# Side-chain swaps in a nanobody against a PAAR motif protein

The target is a PAAR motif protein from Burkholderiaceae: MNRALIKQWDRTTVGGIVTEGVEDMEHEGTRLSFLYAKVSCPVCKTEGIIAPSGARSDDDFMMMNQRPALEFDICECKCEPKPLVLASQHDMTM

The starting nanobody, numbered sequentially along its chain: QVQLQESGGGLVQPGGSLRLSCAASGFTFEYDVSYWVRQAPEKGLEWVSTILEDADETYYADSVKGRFTVSRDNAKNTLYLQMNSLKPEDAAQYYCAKIEFDSYGGNSGYRGQGTQVTVSS

This is the structural model for those sequences.
């Protein structure tokens, strides 16, 4: 139902790191991240991107023309199964 | 109804050990992604460790590698976190968590109430 917004520097289920965030929205001093933001994956040694997963309610939400990355979105790197992105905060959800 | 209940926290001296347990009901651990996160006061949730559906695949945050071991016992439907060589910076509320895949191709997350680990300084 409600899914937490992902921040820059949030991790994946295999220790990947979200490396990009928008400049115009933050949570506690850290930028929010967005769909297709880069993820550095230490397991497969590749740079992945955040891909959408599941039901979403972000049709009318904008961050510098970007859609938000949400908890449990997919990290599209070379890992199989694909890692999932984990939120570090649950104050901002949608 | 899916429920997760952590136990095994407590007070320990630096260098000590604790074993956390997470009992699950309403599902099994062997078909989904299970993980541990922790939260220190005034900090966000920090990913600690993951165990995949194949129990041979485990992953750890750099800060705990070599000291913590995640495992599970499918017969008891229980997830474990063995914590050795504990440091003051490991003090936190520890939560077990599970990601369940739904029929719409999405994911749903479950997290317990947590168990407190305190490391004396």

Every structure here is computed, and every statement about binding is inferred from those models rather than measured.

1. Q: What does Y59W, in the binder's CDR2, do to the starting design? A: Predicted binding is greatly reduced. The tyrosine rests against target V14 and V43, whereas the tryptophan variant has no reliably predicted placement. The larger double ring may fit poorly against these two valines. The starting design stays.

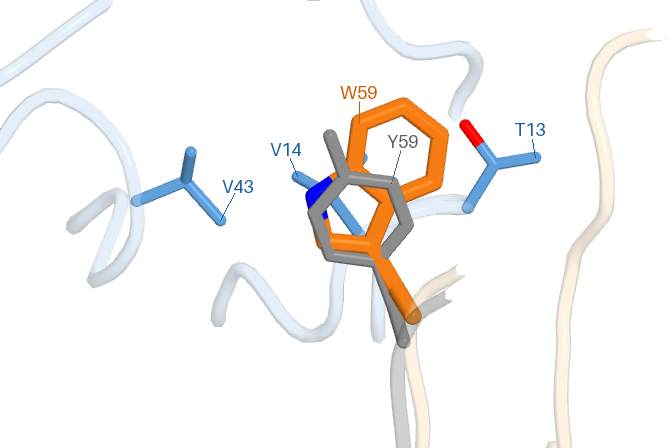
Y59W near target T13, V14 and V43, with the old side chain in gray, the new one in orange and target residues in blue. These views use one predicted model apiece and draw its polar contacts as dashes; the text goes by what most predictions agree on, which may be fewer bonds.

2. Q: How does F101S in CDR3 fare? A: Predicted binding is greatly improved. The phenylalanine lies against target L84, while the small, polar serine makes no lasting contact. Binder N107 now reaches L84 and gives up a hydrogen bond to target S53. Removing the ring may let the loop settle more comfortably. F101S is carried forward.

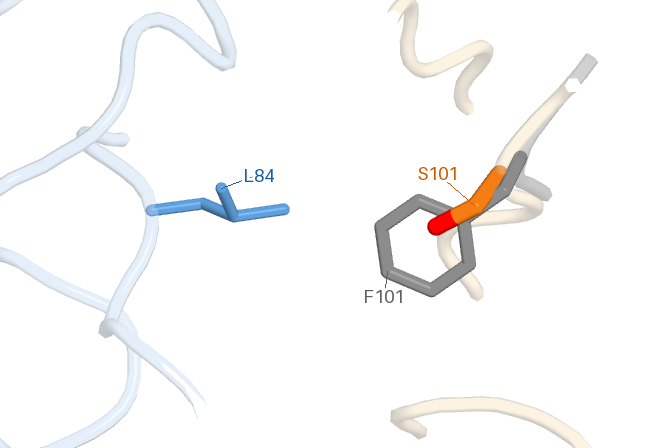
F101S beside target L84.

3. Q: With that swap in place, what follows from G109E in CDR3? A: Predicted binding is sharply reduced. The glycine only grazes target F72, and with glutamate the model cannot place the binder with confidence. A side chain here may crowd the interface or restrict the backbone. Glycine stays.

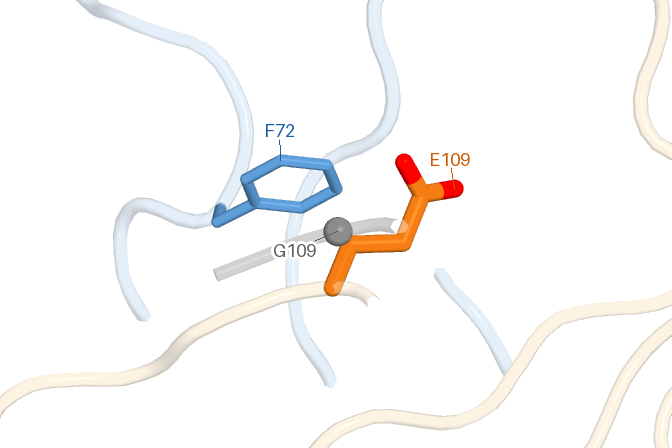
G109E beside target F72.

4. Q: What about N107L, in the same loop? A: It leaves predicted binding much reduced. The asparagine hydrogen-bonds to the backbone of target F72 and presses against F72 and L84. Leucine gives no dependable docking, perhaps because it forfeits the bond without a compensating fit. The swap is dropped.

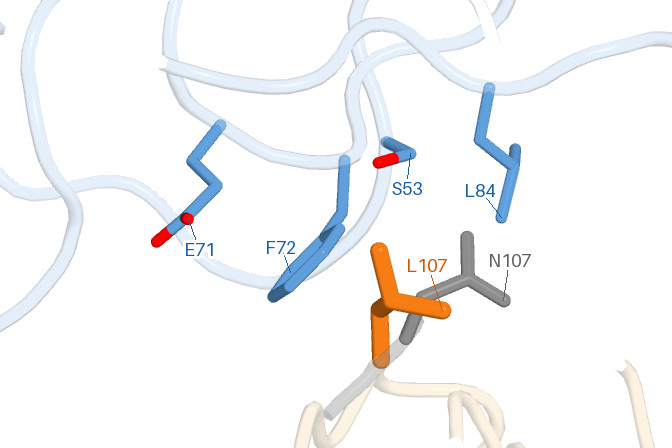
N107L laid onto the earlier design's pose, with target S53, E71, F72 and L84.

5. Q: Does Y35F in CDR1 make a difference? A: Yes, predicted binding is greatly reduced, so tyrosine stays. Both rings sit against target L86, and the contacts do not explain the loss. The only chemical difference is the hydroxyl, which might support the binder's own structure or suit a partly exposed site.

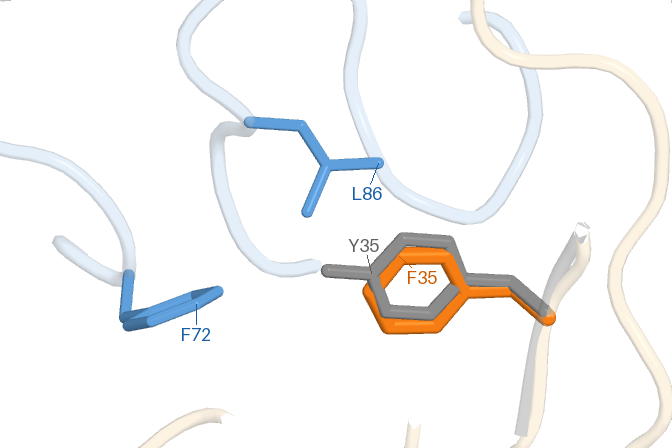
Y35F with target F72 and L86.

6. Q: What is the effect of V33I, also in CDR1? A: Predicted binding is strongly reduced. Valine nestles against target T13, but isoleucine only brushes T13 and L84. The binder shifts, and its N107 no longer packs against target F72. One extra carbon seems enough to disturb the fit elsewhere. Valine is retained.

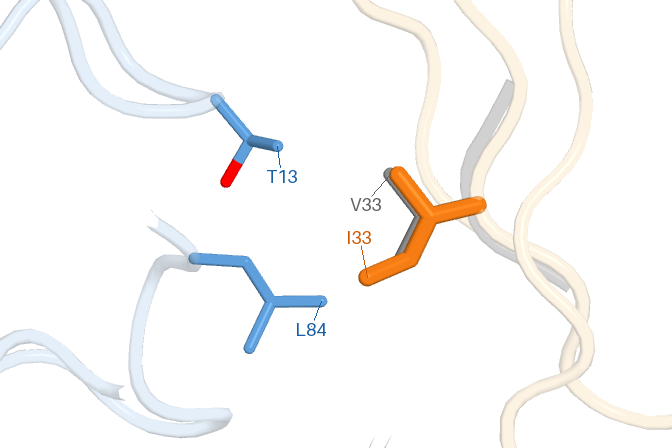
V33I with target T13 and L84.

7. Q: Back in CDR2, how does Y59V compare with the best design so far? A: Its predicted binding is greatly reduced. No trustworthy arrangement emerges once the ring covering target V14 and V43 is gone. Valine may be too short to span them and tryptophan too bulky, so hydrophobic character alone seems insufficient. Y59 stays.

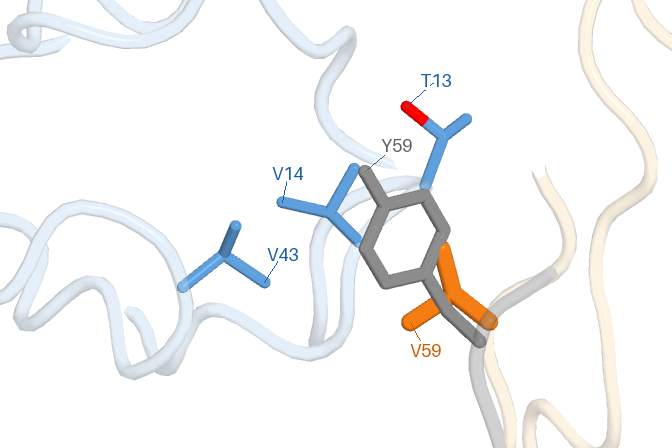
Y59V near target T13, V14 and V43.

8. Q: What happens with G109R in CDR3? A: Predicted binding is heavily reduced, and the swap is discarded. Glycine's faint contact with target F72 gives way to an uncertain placement. Since positive arginine and negative glutamate both fare badly, size or backbone freedom is a likelier cause than the sign of the charge.

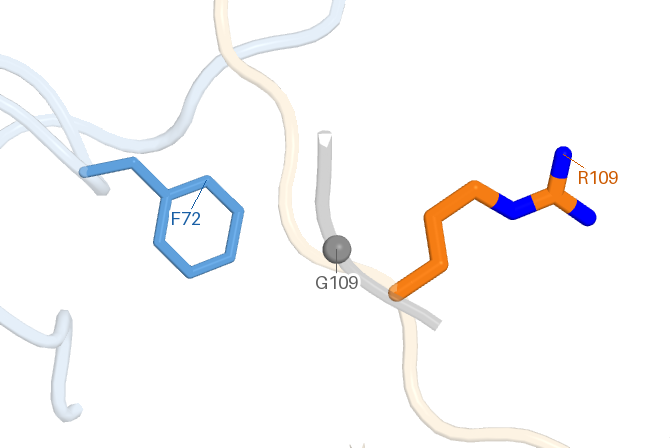
G109R laid onto the earlier design's pose, beside target F72.

9. Q: And G109Y, which puts an uncharged ring there? A: Predicted binding is again greatly reduced. Tyrosine could in principle stack with target F72, but the model finds no convincing complex. This suggests that the trouble extends beyond charge to bulk, or to the loss of glycine's flexibility. G109 remains.

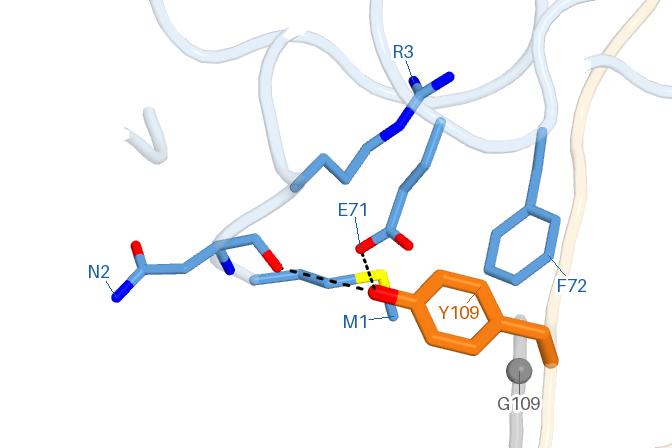
G109Y with target M1, N2, R3, E71 and F72.

10. Q: Where does T50N in CDR2 lead? A: To sharply reduced predicted binding. The threonine both fits against target T13 and hydrogen-bonds to its backbone. With asparagine, the binder's position becomes uncertain. An amide can form hydrogen bonds too, but its reach and shape probably do not suit this spot. Threonine stays.

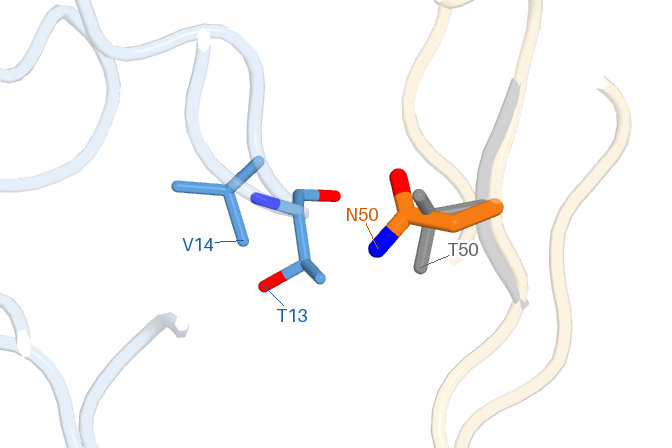
T50N laid onto the earlier design's pose, with target T13 and V14.

11. Q: How does T50V do at the same position? A: Predicted binding is greatly reduced, with no reliable docking. Valine has nearly the shape of threonine, but lacks the hydroxyl that bonds to the backbone of target T13. Together, the two swaps suggest that a precisely placed hydroxyl matters. T50 is kept.

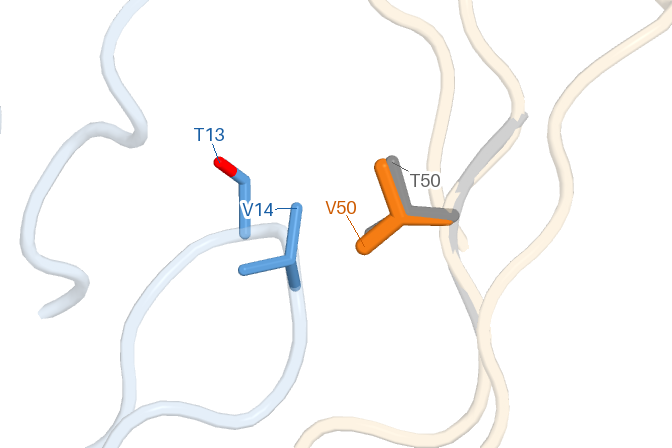
T50V laid onto the earlier design's pose, with target T13 and V14.

12. Q: What comes of S108T in CDR3? A: Predicted binding is improved. Serine and threonine both merely skim target F72, so the contacts offer no explanation. The branched side chain may help steady the loop. S108T joins F101S in the best design so far.

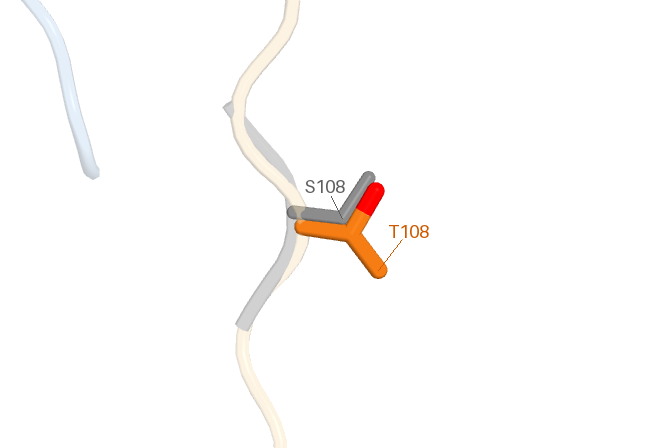
S108T, with no target residue close enough to be drawn.

13. Q: How does G109E behave with threonine next door? A: Predicted binding is greatly reduced. As before, replacing the glycine at the edge of target F72 leaves the complex poorly defined. The neighbouring swap does not appear to make room for glutamate, and glycine stays.

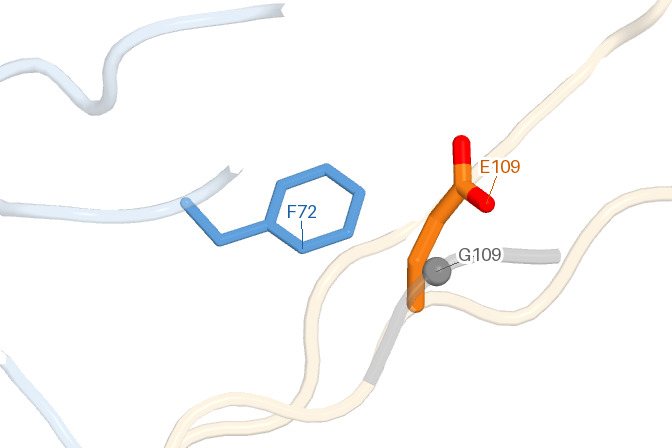
G109E beside target F72.

14. Q: What does I99V, early in CDR3, change? A: Predicted binding is essentially unchanged. Valine is one carbon smaller but keeps isoleucine's hydrophobic contacts with target F72 and L84, so that carbon seems dispensable. With no clear gain, the design keeps I99.

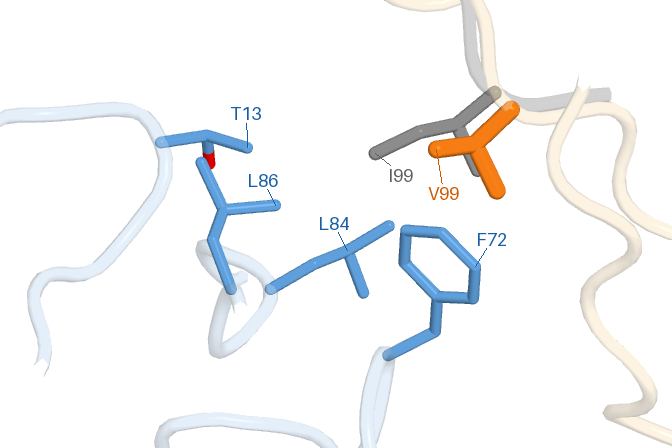
I99V among target T13, F72, L84 and L86.

15. Q: What if the swap is I99L instead? A: Predicted binding is strongly reduced. Leucine still meets target F72 and L84, but two hydrogen bonds disappear: one between the backbones of binder G105 and target G54, and one from binder N107 to the backbone of target F72. Isoleucine and valine branch next to the backbone, while leucine branches farther out, which may push CDR3 out of line. Isoleucine stays.

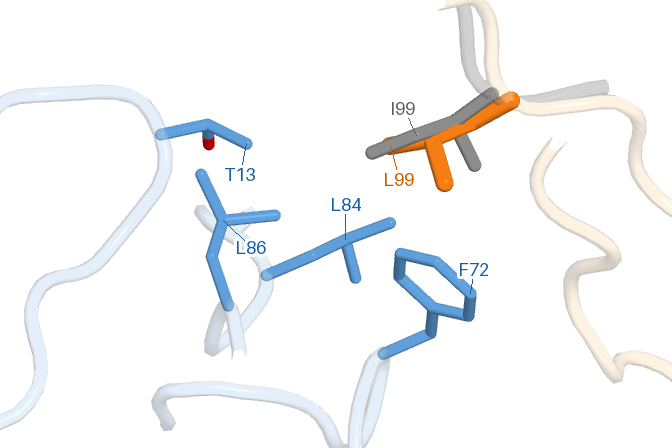
I99L among target T13, F72, L84 and L86.

16. Q: How does the design respond to N107Y in CDR3? A: Predicted binding is improved. Tyrosine gives up asparagine's hydrogen bond to the backbone of target F72, but keeps the packing against F72 and L84 and extends it to target S53. The broad ring plausibly repays the lost bond in a way that leucine cannot. N107Y is carried forward.

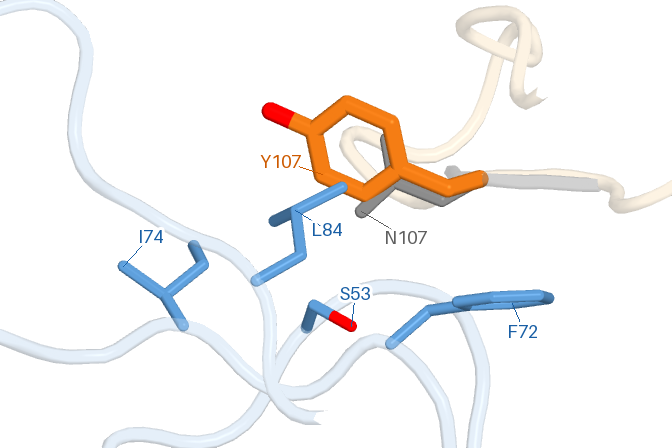
N107Y with target S53, F72, I74 and L84.

17. Q: From there, what does Y107D do? A: Predicted binding is greatly reduced. The ring spanning target S53, F72 and L84 is lost, and the model settles on no clear placement. Aspartate is short and charged, probably a poor match for this largely hydrophobic patch. Tyrosine stays.

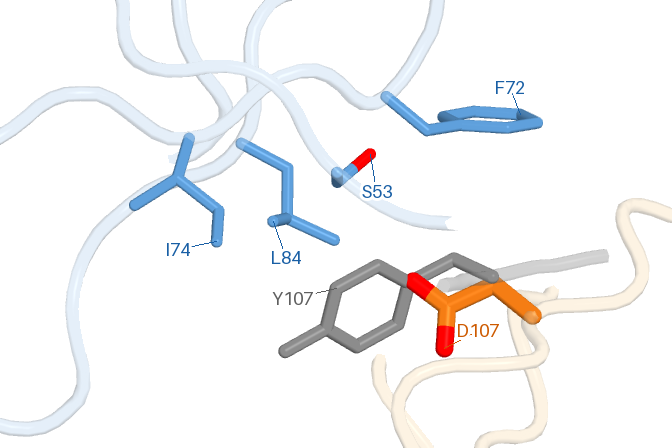
Y107D laid onto the earlier design's pose, with target S53, F72, I74 and L84.

18. Q: What is the result of G109E in a binder carrying Y107? A: Predicted binding is sharply reduced. This time glutamate does lie against target F72, which glycine only grazes, but binder W47 loses its contact with target R11. Fitting a side chain here seems to cost more than the added contact returns. The swap is not kept.

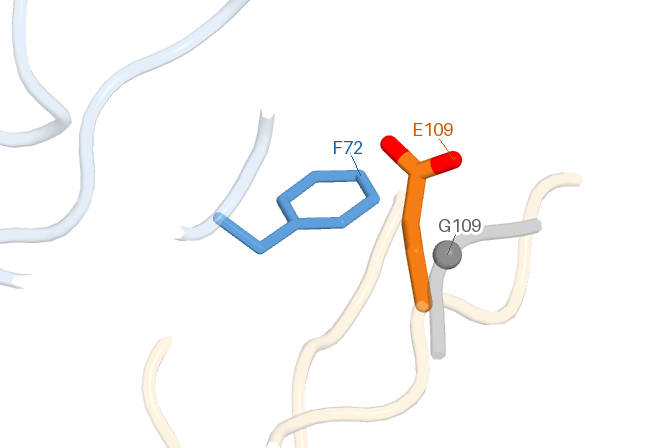
G109E beside target F72.

The best design overall carries F101S, N107Y and S108T, and its predicted binding is greatly improved over the start, with a confidently modelled interface. Its sequence is: QVQLQESGGGLVQPGGSLRLSCAASGFTFEYDVSYWVRQAPEKGLEWVSTILEDADETYYADSVKGRFTVSRDNAKNTLYLQMNSLKPEDAAQYYCAKIESDSYGGYTGYRGQGTQVTVSS

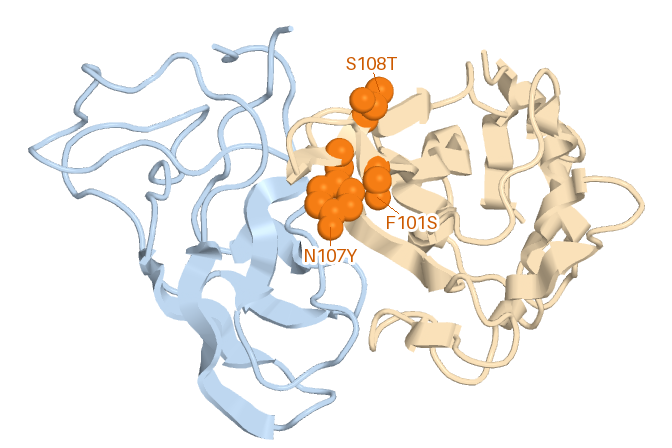
The whole final complex, with the target in pale blue, the binder in pale orange and the side chains that differ from the start as orange spheres.

What does this target want from a binder? Around target F72 and L84, the predictions favor carefully shaped packing from CDR3. Binder position 99 takes isoleucine or valine, and position 107 does best with tyrosine, which also reaches target S53. Elsewhere in the loop they favor serine over phenylalanine at 101, threonine over serine at 108 and glycine at 109, although these residues make little direct contact.

Along target T13 and V14, the predictions favor threonine at binder position 50, for its bond to the T13 backbone, and tyrosine at 59, across target V14 and V43. They also prefer valine at binder position 33, and tyrosine at 35 against target L86. Three binder residues that no swap tests complete the modelled interface: framework W47 covers target R11, T13, V14, G15 and L86, while framework L45 and CDR3 G105 form backbone hydrogen bonds with target S88 and G54, respectively.

The predictions argue against large side chains at binder position 109, leucine or aspartate at 107, tryptophan or valine at 59, and asparagine at 50. They also warn against assuming that a similar side chain is a safe one: V33I, Y35F, T50V and I99L each look modest, yet each greatly reduces predicted binding.